The target was a DUF4911 domain-containing protein from an unclassified Hydrogenobaculum, possibly one domain of the whole: MRKSDLKVVIKLSKEGELLILDAIITGAPNRLGLTRTRPYDKKTLEILTTDFQINDLMEFVETLKPYFSIESVEIEQ

The starting design was a minibinder of 90 residues: SYSPVDIILAALKGVTKDEDFSEPAAEALKKFVKHIKEELEKKAEEEGDEKAKKIAELLEEILEILEKNGKDPEKAKKKIKEVLEKLKAI

Structure prediction before any mutation:
């Protein structure tokens, strides 16, 4: 059974890109999730989303991959 | 879904409001804006898209601001806000 609350974790390899990626996802017109950052890790973006939105979020992230130094994109249970 | 124009507007709006805009963020923004500008220039050439051409010209202004003010992110941010208002008008 899928949870209604899901977390997508994006890890970047370069400092500086996180703020730009965060701004793009936050500005998404369909509100694909709620972003979280960590004060001690300037290369990790967490996105709290739902099973209703996860597929749209993952498709959107795929379109962003050419612009950012993404090391990994993982869905946490 | 987002168009390249929607993506660049979201990025610029968010970045210009952020207190953590730094030299690494400014360098990352420069690379990102250059990528989008080149995509829009291709669209303008291949499709005769005058809107894409005008947007690409404004993105060139942003690249110039970032180049000249890369060591002063707050000054760059203020100048980018002025160009963002022009982008919104297109």
């Amino acid at each position: 059974m899928r949870k209604s609350d899901l977390k997508v974790v994006i890890k970047l390899s370069k400092e500086g890109e996180l703020l730009i990626l965060d701004a793009i996802i936050t500005g998404a017109p369909n509100r694909l999730g709620l972003t979280r950052t960590r004060p001690y890790d300037k290369k990790t973006l967490e996105i709290l989303t739902t099973d209703f939105q996860i597929n749209d979020l993952m498709e959107f992230v795929e379109t962003l991959k050419p612009y950012f130094s993404i090391e990994s994109v993982e869905i946490e249970q | 879904s987002y168009s390249p124009v929607d993506i660049i507007l979201a990025a610029l709006k968010g970045v210009t409001k952020d207190e953590d805009f730094s030299e690494p963020a400014a360098e990352a923004l420069k690379k990102f804006v250059k990528h989008i500008k080149e995509e829009l220039e291709k669209k303008a050439e291949e499709e005769g898209d005058e809107k894409a051409k005008k947007i690409a010209e404004l993105l060139e202004e942003i690249l110039e601001i970032l180049e000249k003010n890369g060591k002063d992110p707050e000054k760059a941010k203020k100048k980018i806000k002025e160009v963002l208002e022009k982008l919104k008008a297109i």

The site lay along a target helix bearing E15, G16, E17, L19, I20, A23, I24 and G27, flanked by K14 and the A28–P29–N30 loop. Beside it ran a second helix bearing F60, L64, P66 and Y67, followed by F68. The binder covered this largely nonpolar surface with its N-terminal loop and first two helices. All structures and outcomes described here came from computation, and none was checked by experiment. Each step altered the best design so far, called the template.

In the first step, A25V and H35M together produced predicted binding about equivalent to the template's. Both lay in the binder's second helix. Alanine had scarcely reached the target's G16 and I20, whereas valine rested against G16 and L19. Methionine kept histidine's contact with the target's Y67 but gave up P66. A gain may have offset a loss, or neither mattered much. The template was unchanged.

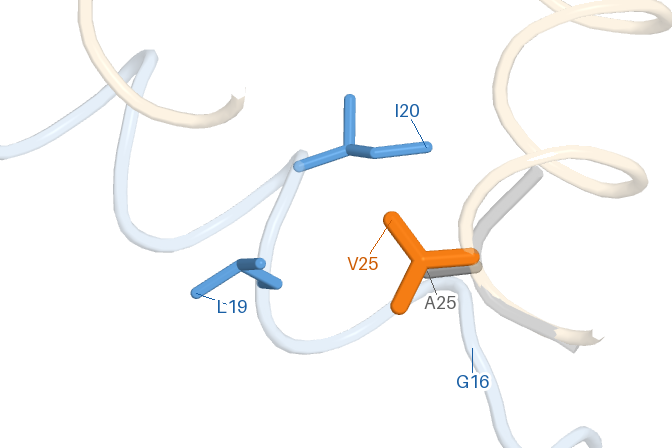
A25V beside the target's G16, L19 and I20, with the old side chain gray, the new one orange and target residues blue. These views use one predicted model apiece and draw its polar contacts as dashes; the text follows the consensus of the predictions, so the two can differ.

When the binder took on G14A, its predicted engagement was severely impaired. This first-helix glycine had only grazed the target's A23. The added methyl group pressed against it, and although the binder's P24 gained the target's G16, its Y2, I7 and V15 lost the target's A28, L64 and L19, respectively. The helices probably approached too closely here to admit a side chain.

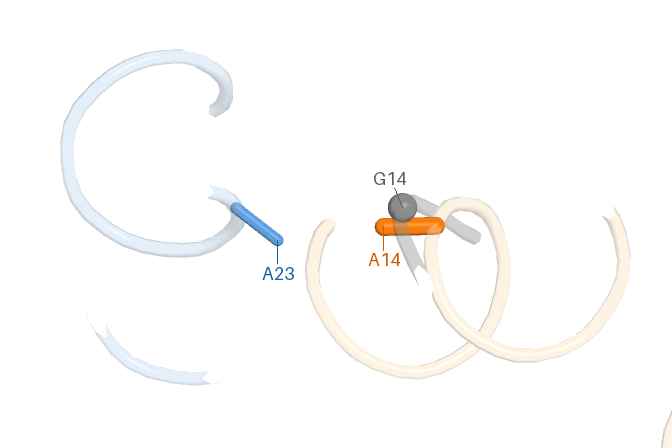
G14A and the target's A23.

A28G in the binder was judged a loss for predicted binding. The second-helix alanine had lain against the target's G16 and E17, while glycine merely brushed I20. Removing the methyl group presumably left a gap, and glycine also tends to destabilize helices.

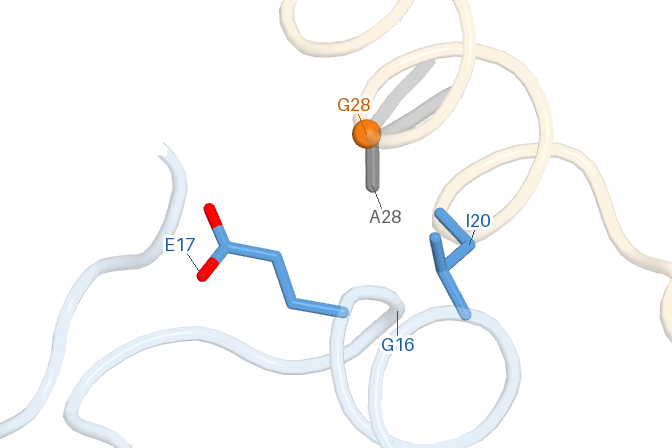
A28G with the target's G16, E17 and I20.

The binder with A11Q and F32Y was a far weaker predicted candidate than the template. No reliable bound arrangement emerged. In the template, first-helix A11 met the target's I24, and second-helix F32 sat among I20, I24, Y67 and F68. Both substitutions brought polar groups toward a nonpolar patch, where burial could be costly, but their effects could not be separated.

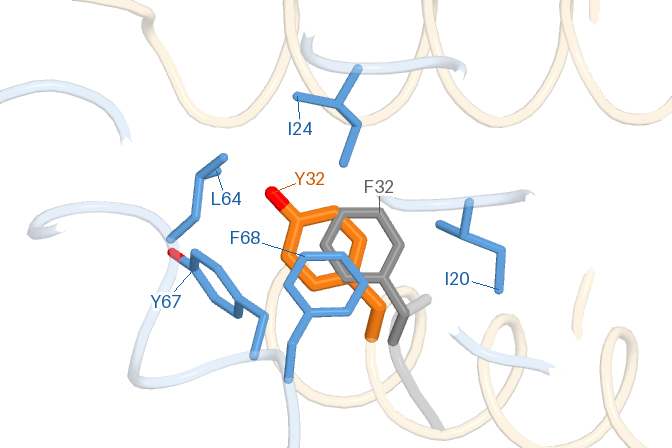
F32Y, laid onto the template's pose, among the target's I20, I24, L64, Y67 and F68.

Combining S1T, Y2W and L29Q produced much looser predicted binding. Again the complex could not be modelled with confidence. In the binder's N-terminal loop, S1 had lacked a stable partner, while Y2 had touched the target's A28, P29 and F60 and hydrogen-bonded to the A28 backbone. Second-helix L29 had covered the target's I20. The bulky indole or the polar glutamine were both plausible causes.

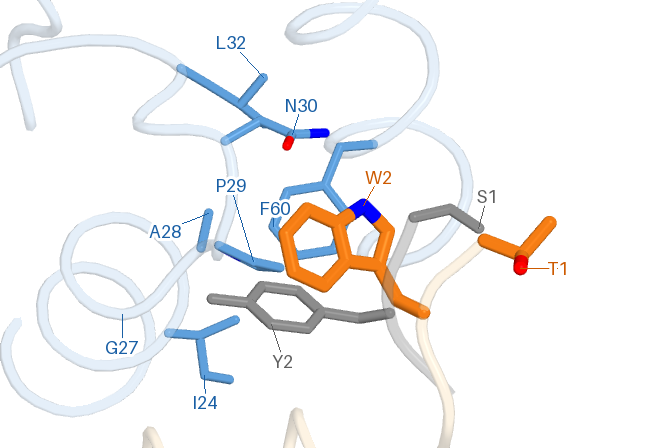
Y2W and S1T, laid onto the template's pose, near the target's A28, P29 and F60.

With Y2P and A25V, the binder's predicted engagement was enhanced. Proline surrendered the tyrosine's hydrogen bond but kept the target's A28, P29 and F60 and added N30. Its compact, rigid ring may have suited the target loop. Valine again met the target's G16 and L19. Its earlier neutral showing hinted at a role for proline, but neither substitution was tried alone. Both entered the template.

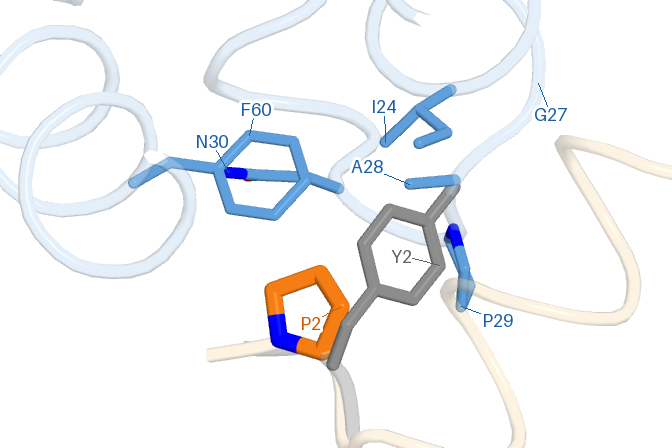
Y2P with the target's A28, P29, N30 and F60.

V25I amounted to a large loss for predicted binding. Isoleucine held the target's L19 but no longer G16, and the binder shifted. Its P2 gained the target's T63 and its A10 gained I24 and A28, while its D6 lost P29 and its I7 lost I24 and F60. One extra carbon was apparently more than this space could accept.

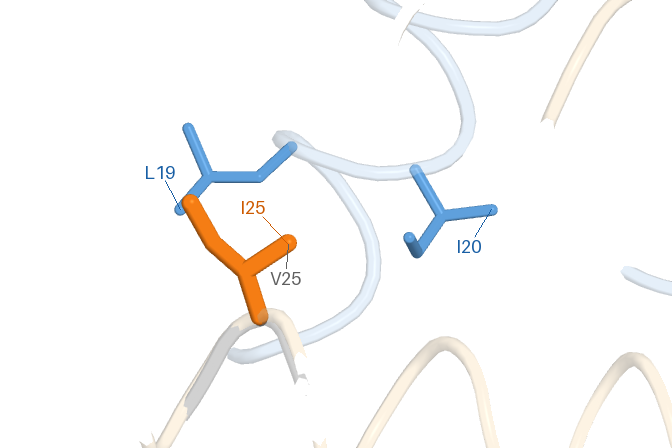
V25I near the target's L19 and I20, with the earlier binder laid onto the new pose.

Carrying I7L alone, the binder was a stronger predicted candidate and became the new template. This first-helix residue retained the target's F60 and L64 and exchanged I24 for Y67, although the Y67 contact did not persist in later models. Leucine, which branches farther from the backbone than isoleucine, probably fitted the nonpolar surface better and is also more at home in a helix.

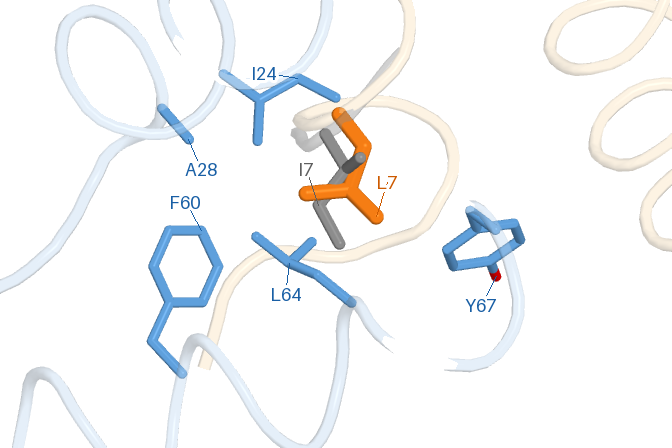
I7L among the target's I24, A28, F60, L64 and Y67.

D18S, A28S and H35M together produced tighter predicted binding. In the loop between the binder's helices, S18 touched the target's L19 as aspartate had. S28 kept the target's G16 and E17, M35 kept Y67 without P66, and the binder's P2 renewed contact with the target's P29. These contacts explained little, though removing a charge near the target's L19 and acidic E15 and E17 may have helped. All three substitutions were carried forward, with the credit unassigned.

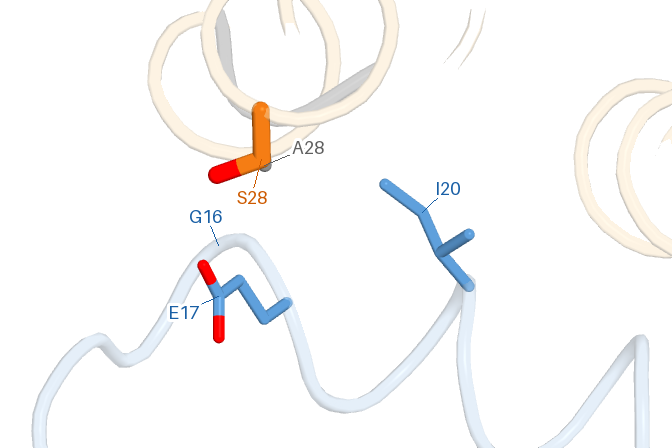
A28S with the target's G16, E17 and I20.

Once the binder took on D6V, V15L and S28V, its predicted engagement fell sharply. In the first helix, V6 still touched the target's P29, and L15 added A23 to L19 and I20. V28 added the target's I20 to G16 and E17. Elsewhere the binder's A10 gained I24, but its V25 traded G16 for I20 and its P2 lost P29 and N30. The added bulk may have unseated the binder, though no single substitution could be blamed.

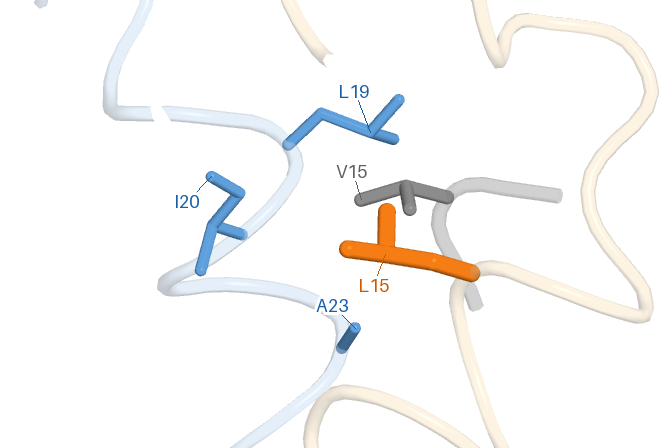
V15L with the target's L19, I20 and A23.

P24H made little difference to predicted binding and was not retained. The binder's second-helix proline had skimmed the target's E15 and G16, and histidine leaned on E15. This peripheral contact seemed to be worth little.

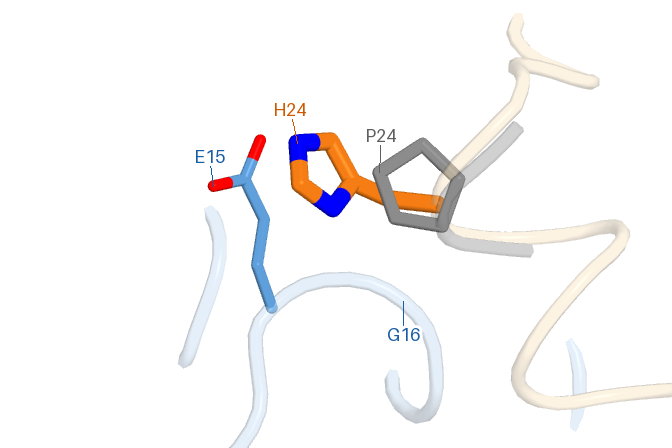
P24H beside the target's E15 and G16.

The G14I binder was a weaker predicted candidate than the template. Isoleucine bore on the target's A23. The binder's S28 gained a hydrogen bond to the target's G16 backbone, while its P2 lost P29. As with alanine, a side chain here appeared to disturb the fit at a distance.

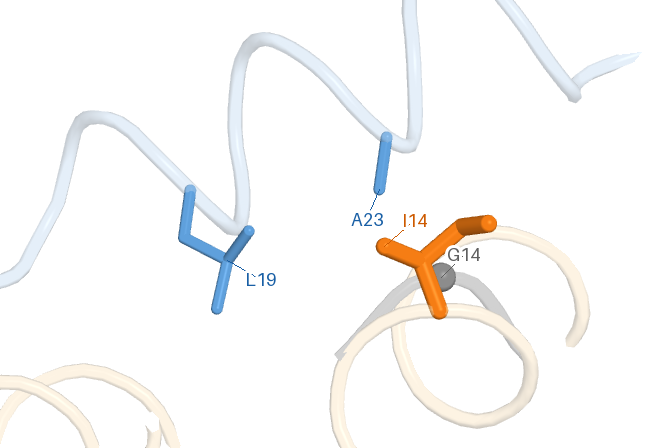
G14I with the target's L19 and A23.

Together, D6Y, L7A and A11V produced far looser predicted binding. Along the binder's first helix, Y6 lost the target's P29, A7 abandoned F60 and L64 for a glancing touch on I24, and V11 reached I20 as well as I24. The binder's P2, V15 and E39 also lost packing against N30, I20 and Y67, respectively. Emptying leucine's space and crowding position 11 could each have contributed.

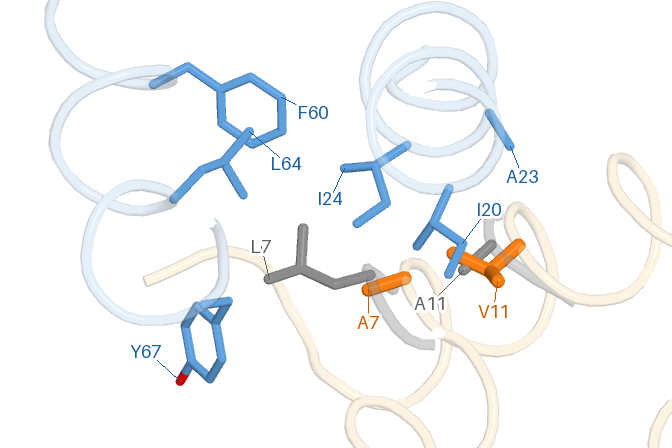
A11V and L7A with the target's I20, A23, I24, F60, L64 and Y67.

When G14F was introduced, the binder's predicted engagement was greatly impaired. The ring contacted the target's L19 and A23, and the binder's L7 gained I24, but its V15 lost L19 and I20 and its P2 lost P29. Alanine, isoleucine and phenylalanine had thus all fared worse than glycine. The penalty did not track size, suggesting that having a side chain at all was the difficulty.

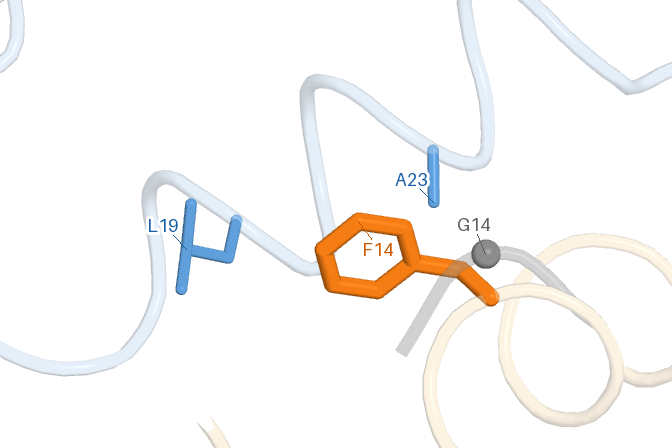
G14F with the target's L19 and A23.

K31S counted as neutral for predicted binding and was not adopted. The binder's second-helix lysine had stood near the target's like-charged K14, whereas serine found no lasting partner. Any repulsion was probably weak, since flexible lysines can move apart and be screened by water.

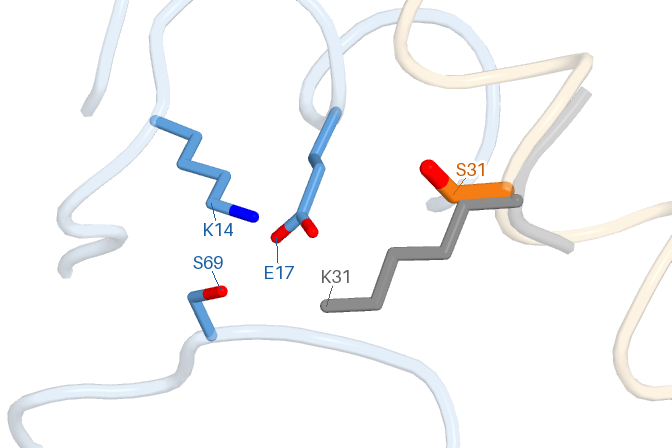
K31S near the target's K14, E17 and S69.

With V15F, the binder was a weaker predicted candidate. Valine had fitted against the target's L19 and I20, yet the larger ring only grazed L19. The binder's S28 gained a hydrogen bond to the target's G16 backbone, and its P2 lost P29. Phenylalanine was probably too large to settle where valine had been.

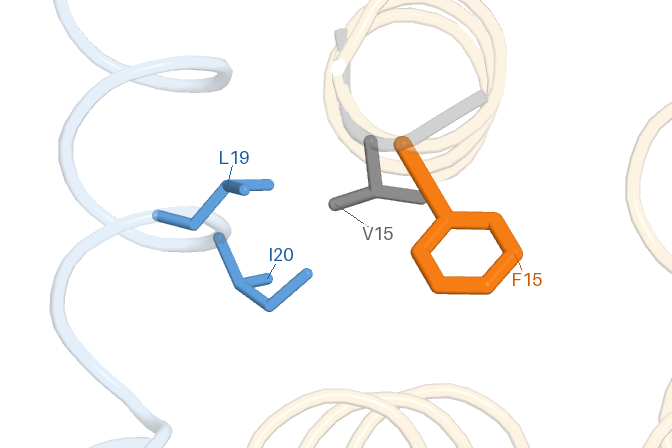
V15F with the target's L19 and I20.

S28D with E39D produced looser predicted binding than the template. D28 added contact with the target's K14 and hydrogen bonds to the backbone of G16 and E17, but brought its charge close to the acidic E17 side chain. The shorter D39, in the binder's second helix, kept its hydrogen bond to the target's Y67 but no longer lay against it. The binder's P2 also lost P29. Repulsion, lost packing or both may have outweighed the new bonds.

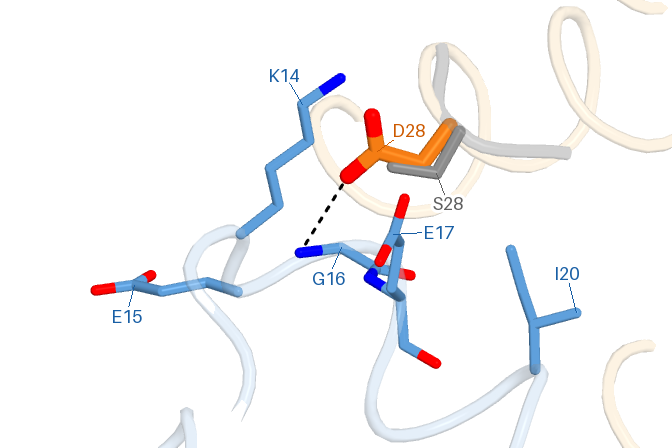
S28D with the target's K14, E15, G16, E17 and I20.

When the binder took on P24V and S28A, its predicted engagement was essentially preserved. V24 touched the target's E15, the restored alanine met G16 and E17 as serine had, and the binder's P2 lost N30. Either small residue seemed acceptable at position 28, and the template stood.

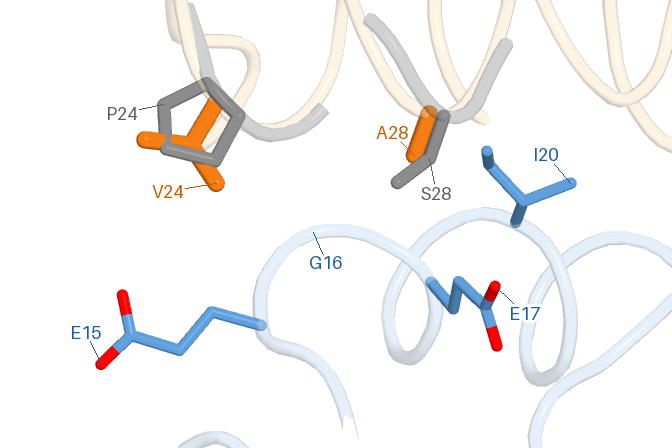
S28A and P24V with the target's E15, G16, E17 and I20.

The best design carried Y2P, I7L, D18S, A25V, A28S and H35M. Its interface was modelled with confidence, and its predicted binding was far better than that of the starting design: SPSPVDLILAALKGVTKSEDFSEPVAESLKKFVKMIKEELEKKAEEEGDEKAKKIAELLEEILEILEKNGKDPEKAKKKIKEVLEKLKAI

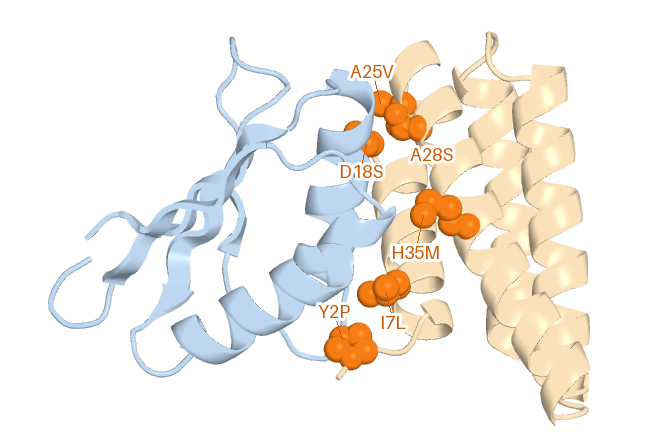
The final complex, with the target pale blue, the binder pale orange and side chains that differ from the start as orange spheres.

For this target, the predictions favored closely fitted nonpolar side chains. Leucine at binder position 7, against the target's F60 and L64, gave the only gain traced to a single substitution. The binder's A11, V15, L29 and F32 covered the target's L19, I20 and I24, with F32 also reaching Y67 and F68. Its M35, I36 and hydrogen-bonding E39 gathered around the target's Y67. Proline at position 2 and serine at 18 belonged to the favored design, though neither was assessed alone.

Opposite the target helix bearing G16 and A23, the predictions favored restraint in the binder: glycine at 14, valine rather than phenylalanine at 15, valine rather than isoleucine at 25, and alanine or serine rather than glycine at 28. Positions 24 and 31 tolerated the changes tried. On the less certain evidence of combined substitutions, the predictions also argued against added polarity at 11, 29 and 32, a shortened side chain at 7, and an acidic residue at 28 beside the target's E17. A new contact or hydrogen bond was no assurance of predicted gain when the surrounding fit was disturbed.